User: The site I'm looking at mixes exposed hydrophobic side chains with charged ones, so a binder has to cover greasy surface without stranding a charge. The target is a DUF1492 domain-containing protein from Eubacteriales.

Target sequence: MESAILDIIELENEISKDVVELVALKKEIVEVIKQVGNTEYQTLLEERYLCFITWEQIAVDMGYELRYIHKLHGKALEEVKVPASYEGGHEMT

Starting minibinder: ESEERSLASKARRYFQMFQLKWLMKALRKLIKKGLISDEELEELLRLIEEALRALEEDDDADEDADKKWSKAFNKILKIIRKIKKKKKQ

Structure prediction before any mutation:
Amino acid sequence: MESAILDIIELENEISKDVVELVALKKEIVEVIKQVGNTEYQTLLEERYLCFITWEQIAVDMGYELRYIHKLHGKALEEVKVPASYEGGHEMT
Amino acid sequence: ESEERSLASKARRYFQMFQLKWLMKALRKLIKKGLISDEELEELLRLIEEALRALEEDDDADEDADKKWSKAFNKILKIIRKIKKKKKQ
């Protein structure tokens, strides 16, 4: 099975110089998702944003209709506490 | 609905910025290896600009913004996969 996840993992393994930076970014994202209290929201956010899975495949994986996955996504995002560094660190330059 | 959409939009953009940063590092490696043709690079840059515009849209709870992001991002991933297959052949 050729999936976008496998290709992304292989590319990450080929990006040796940037690995330190990617590990730091991944750790930050993992901690942000971990603070979401709902396990189902965590699963959705992990599949979408850490595993790069399409919405159609997430619907299959979780056993929901695509319309409900989008509703669940919106609710999951509402529980996310975005780090203050992101909100203040990106000025329009 | 309006404040919660704004918070959801910030979270979506935060996660999509992470995905874009990861993608840019993957592309940087392919460029350094000389594996991207001028035509592929031009298409990738256009798609990256599309993704950035979708990331910046304020219509946050709107599936249209996420759809635009997904469309551009998935096309970029497909191009990267094709480049990797050429390398393996």

How does it sit?

Model: All structures and binding outcomes here are predictions, untested by experiment. The binder's first helix lays Tyr14, Phe15, Phe18 and Trp22 along the target's hydrophobic face, while its third helix reaches the target's Arg48, Phe52 and Trp55. This design is the first baseline.

User: Round one is Q16L with E63F. Gln16, in the first helix, grazes the target's Tyr49, and Glu63, in the third, has no stable partner. What happens?

Model: The result is a poorer predicted binder. Leu16 still only grazes Tyr49, Phe63 finds no partner, and binder Arg28 loses its salt bridge to target Asp18. The added hydrophobic surface probably goes unburied.

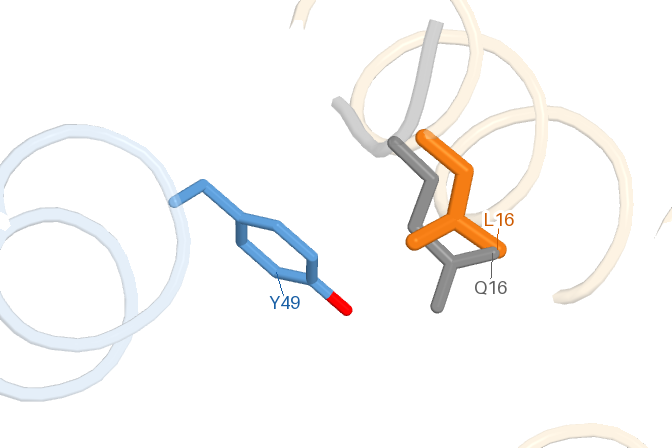
Q16L beside target Tyr49, with the old side chain gray, the new one orange and target residues blue. Dashes in these pictures mark polar contacts in a single prediction; the text counts only contacts that most of the models share.

User: What about S70D? Ser70, in the third helix, hydrogen-bonds to the target's Arg48.

Model: Predicted binding is about the same, so the baseline stays. Asp70 forms a salt bridge with Arg48, but binder Asp66 loses its hydrogen bond to target Trp55, and binder Glu4 leaves target Glu78. Gains and losses may cancel.

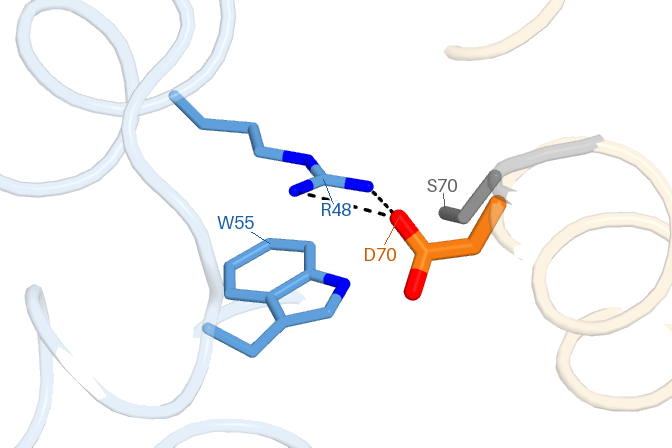
S70D with target Arg48 and Trp55.

User: Next come A11G and Q19L, in the first helix. Ala11 rests against target Leu77 and Val80. Gln19 hydrogen-bonds to the backbone of target Arg48 and touches Tyr49 and Phe52.

Model: This is a far poorer predicted binder, and it has no reliable placement on the target. Glycine removes a methyl group and tends to loosen helices, while leucine's side chain cannot hydrogen-bond. Either could be responsible.

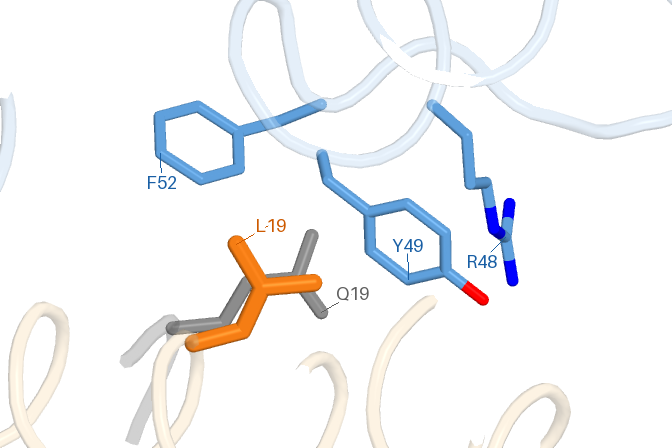
Q19L with target Arg48, Tyr49 and Phe52.

User: And F18L with R81N? Phe18 lies against target Leu25, Ile29, Leu50 and Phe52, whereas Arg81, in the third helix, has no lasting contact.

Model: It is a comparable predicted binder, and is not kept. Leu18 touches target Glu28 and Ile29, and Asn81 stays free. Binder Met17 and Trp22 pick up target Tyr86 and Leu25 respectively, perhaps compensating for the lost ring.

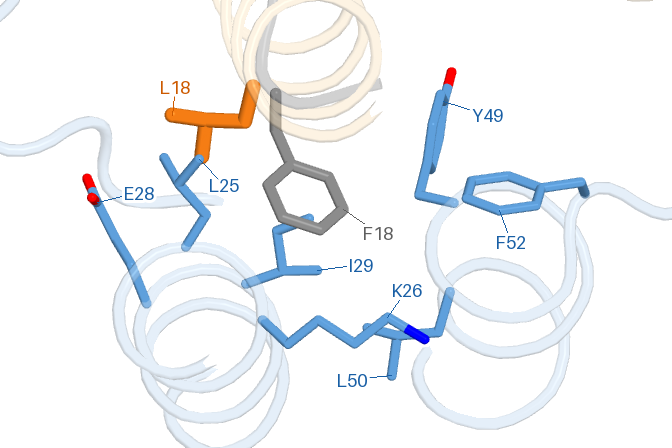
F18L among target residues including Leu25, Glu28, Ile29 and Phe52.

User: Now A11V and W22L. Ala11 meets target Leu77 and Val80, and Trp22 covers target Leu22 and Phe52.

Model: That makes a poorer predicted binder. Valine keeps both of alanine's contacts, but the new leucine hardly reaches tryptophan's partners, and the binder's Arg28 bridge goes. Lost aromatic coverage is a plausible cause, though valine could also crowd its site.

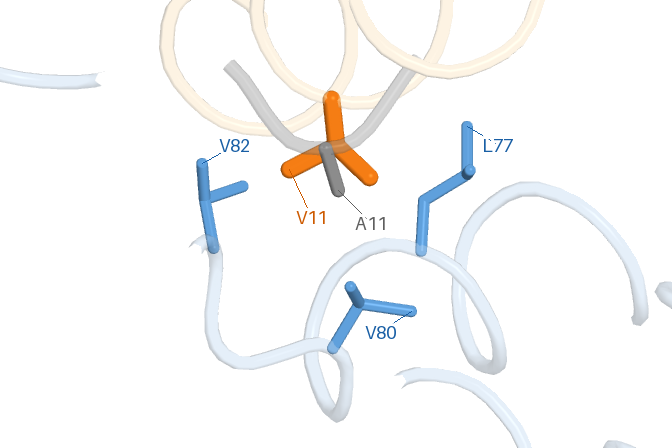
A11V with target Leu77, Val80 and Val82.

User: What of K25V with R28K, further along that helix? Lys25 touches target Asp18 and Leu22 and forms a salt bridge with Glu21. Arg28 pairs with target Asp18.

Model: The pair gives a far better predicted binder and becomes the baseline. Val25 sits against target Asp18 and Leu22. Lys28 bridges both Glu14 and Asp18 while lying along Leu11 and Ile15. Binder Lys32 also gains target Glu12 and Ile15. This end of the helix seems to settle closer, matching hydrocarbon to hydrocarbon and amine to acid, though neither substitution can take the credit alone.

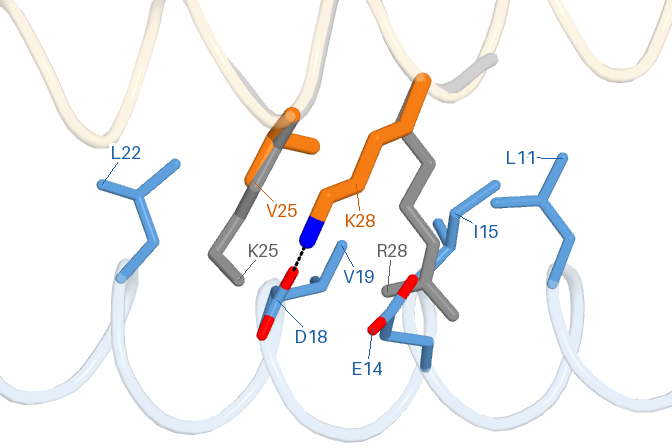
K25V and R28K with target Leu11, Glu14, Ile15, Asp18 and Leu22, the old binder laid onto the new pose.

User: Then L7Q and K32Y, at opposite ends of the first helix. Leu7 has no regular partner. Lys32 touches target Leu11 and Ile15 and forms a salt bridge with Glu12.

Model: Predicted binding hardly moves, and neither is adopted. Gln7 hydrogen-bonds to the backbone of target Val80. Tyr32 covers target Ile8, Leu11, Glu12 and Ile15, apparently trading the salt bridge for broader packing.

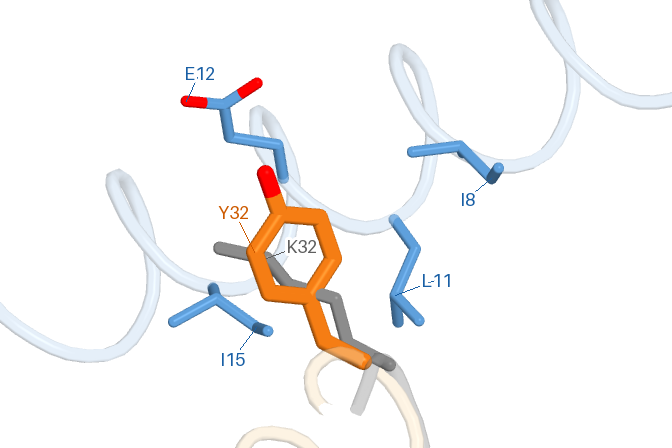
K32Y with target Ile8, Leu11, Glu12 and Ile15.

User: How does W22Y do? Trp22 still contacts target Leu22 and Phe52.

Model: It is an equivalent predicted binder, leaving the baseline in place. Tyrosine keeps both contacts, where leucine nearly lost them, suggesting that one aromatic ring reaches far enough.

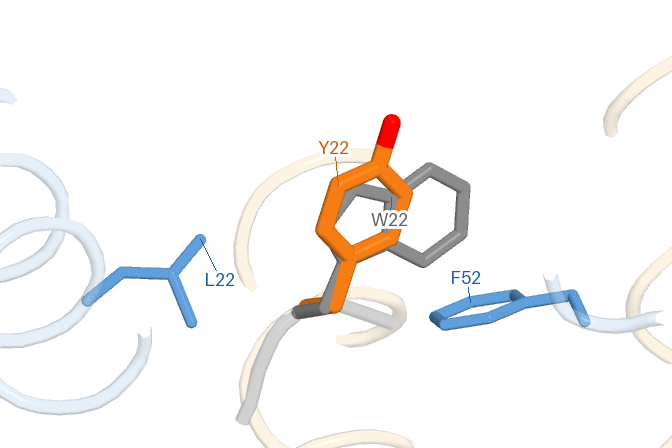
W22Y with target Leu22 and Phe52.

User: And K32Y alone, replacing the lysine that lies on target Leu11 and Ile15 and pairs with Glu12?

Model: The prediction is essentially level, so Lys32 stays. Tyrosine adds target Ile8 and hydrogen-bonds to Glu12, which probably just repays the lost charge pair.

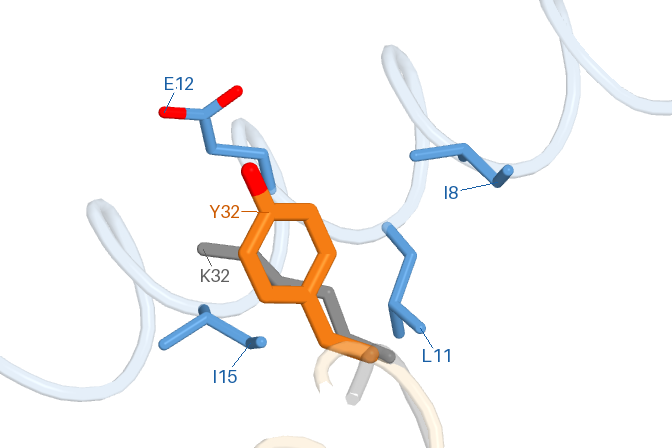
K32Y beside target Ile8, Leu11, Glu12 and Ile15.

User: Next is W22Y with D66N. Trp22 covers target Leu22 and Phe52. In this baseline, Asp66 in the third helix forms a salt bridge with target Arg48, and both touches and hydrogen-bonds to Trp55.

Model: Together they yield a poorer predicted binder. Tyr22 holds its contacts, but Asn66 has no stable ones. Since W22Y alone made little difference, D66N is the likely cause: the neutral amide is a similar size but lacks the charge that attracts Arg48.

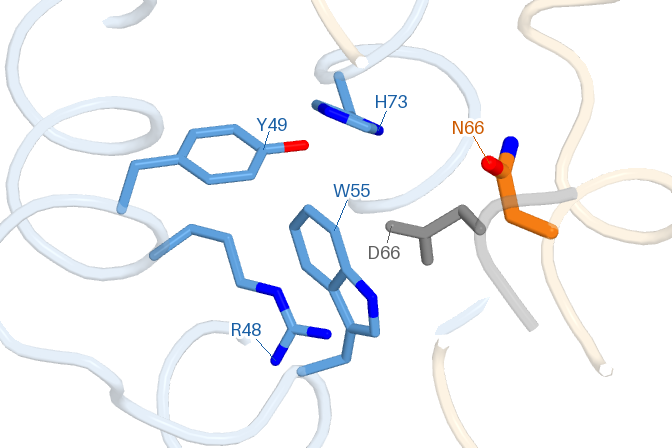
D66N with target Arg48, Tyr49, Trp55 and His73.

User: What about N74D, also in the third helix? Asn74 just brushes target Thr54.

Model: This is a better predicted binder, and it becomes the baseline. Asp74 forms a salt bridge with target Arg48 and rests on Thr54, while binder Ser70 gains a hydrogen bond to target Trp55. The attraction to Arg48 seems to outweigh the like charge of target Glu56 nearby.

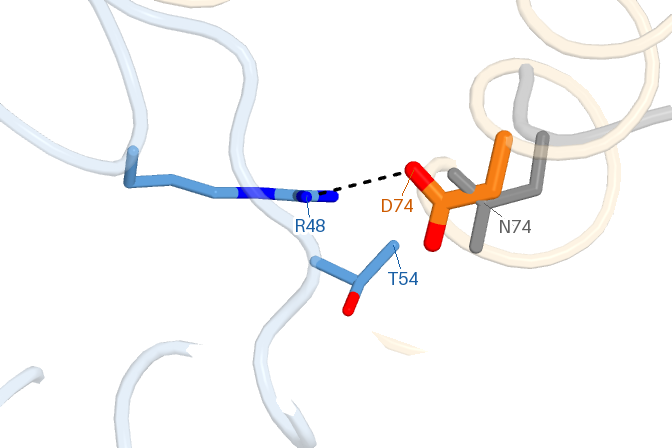
N74D with target Arg48 and Thr54.

User: How does S70D fare in this setting? Ser70 now hydrogen-bonds to both target Arg48 and Trp55.

Model: Here it makes a poorer predicted binder. Asp70 bridges to Arg48 and keeps the Trp55 bond, but binder Asp66 loses its own bond to Trp55, and binder Glu63 its salt bridge to target Arg67. The substitution was neutral before Asp74 arrived, so aspartates at 66, 70 and 74 may put too much negative charge on successive helical turns.

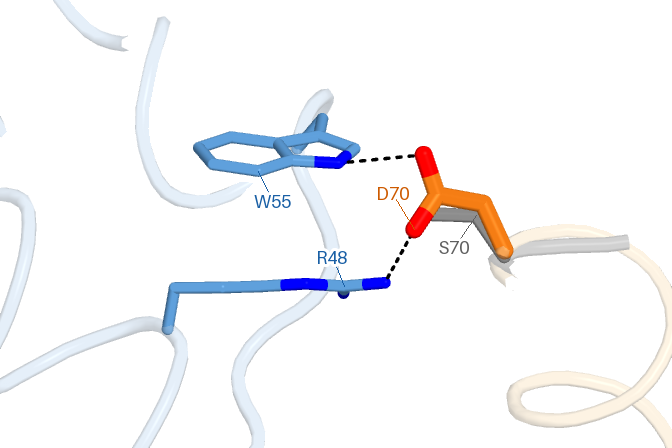
S70D beside target Arg48 and Trp55.

User: And D74K? Asp74 pairs with target Arg48 and touches Thr54, close to Glu56.

Model: A poorer predicted binder results. Lys74 only skims Thr54 and makes no pair with Glu56. The Arg48 bridge goes, as do binder Ser70's bond to target Trp55 and binder Leu77's contact with target Phe52. With aspartate ahead of both asparagine and lysine, Arg48 appears to set this position's preference.

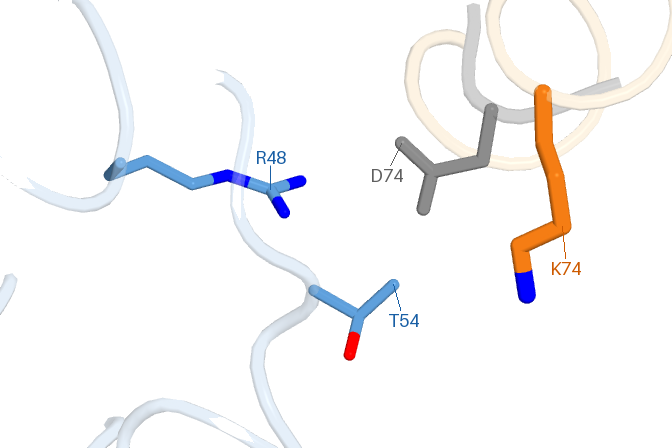
D74K with target Arg48 and Thr54.

User: What does D59K do? Asp59 is in a binder loop, with no consistent target contact.

Model: Predicted binding is much the same, and the baseline holds. Lys59 has no partner either, so the charge reversal is probably too remote to matter.

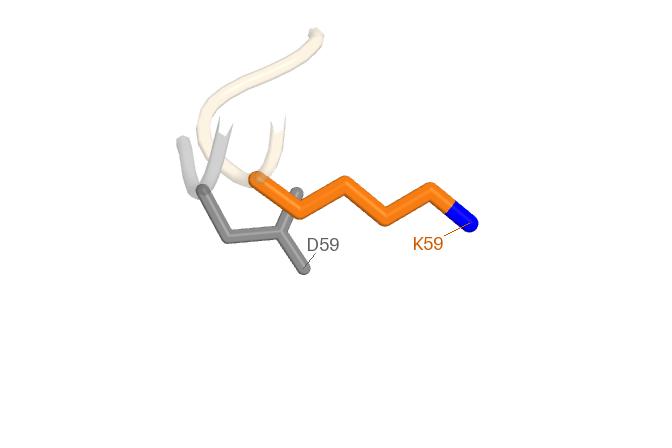
D59K, with no target residue near enough to draw.

User: Now L7Q with K21L, both in the first helix. Leu7 has no regular partner, and Lys21 lies against target Leu25.

Model: It is neither a better nor a poorer predicted binder, so it is set aside. Gln7 again bonds to the backbone of target Val80, and Leu21 touches target Asp18, Glu21 and Leu22. Binder Lys10, however, loses target Val82 and Tyr86, possibly offsetting those gains.

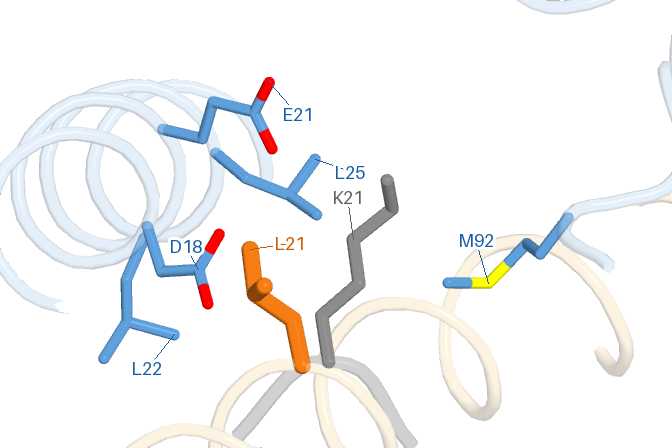
K21L with target Asp18, Glu21, Leu22, Leu25 and Met92.

User: And K32Y on the present baseline? Lys32 still touches target Leu11 and Ile15 and bridges to Glu12.

Model: Once more it is a similar predicted binder, and is not kept. Tyr32 reaches target Ile8 and hydrogen-bonds to Glu12, while binder Ile31 loses target Leu11. Either residue seems to suit this mixed patch, as each offers a hydrocarbon body and a polar tip.

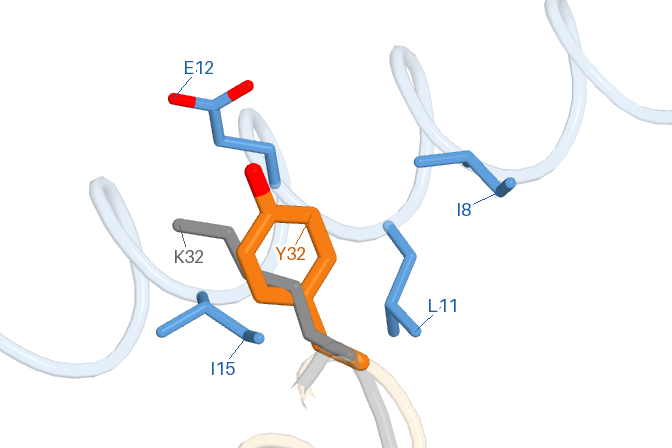
K32Y against target Ile8, Leu11, Glu12 and Ile15.

User: Which design comes out best overall?

Model: The one carrying K25V, R28K and N74D. It is a far better predicted binder than the start, with a confidently modelled interface.

Final sequence: ESEERSLASKARRYFQMFQLKWLMVALKKLIKKGLISDEELEELLRLIEEALRALEEDDDADEDADKKWSKAFDKILKIIRKIKKKKKQ

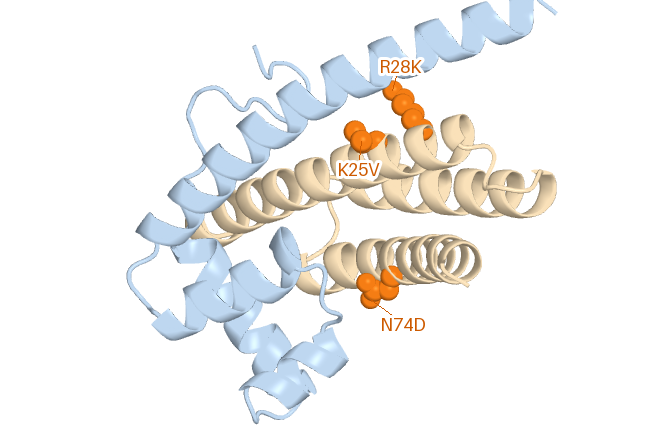
The whole final complex, with the target pale blue, the binder pale orange and the side chains changed from the start as orange spheres.

User: So what does this target want from a binder?

Model: The predictions favor a hydrophobic stripe on the first helix. Binder Tyr14, Phe15 and Phe18 cover the surface around target Leu25, Ile29 and Tyr49, although leucine appears tolerable at 18. An aromatic ring at 22 spans target Leu22 and Phe52. Ala11 and the backbone-bonding Gln19 are best retained, though neither was changed alone.

Further along, they favor Val25 together with Lys28, facing target Leu22 and the acidic Glu14 and Asp18, and accept lysine or tyrosine at 32. On the third helix, they favor aspartates at 66 and 74 with a neutral serine between them at 70, around target Arg48 and Trp55.

They argue against removing either acid, crowding in another at 70, or combining glycine at 11 with leucine at 19. More tentatively, they discourage leucine at 22 and hydrophobic side chains where the target offers little to bury them against.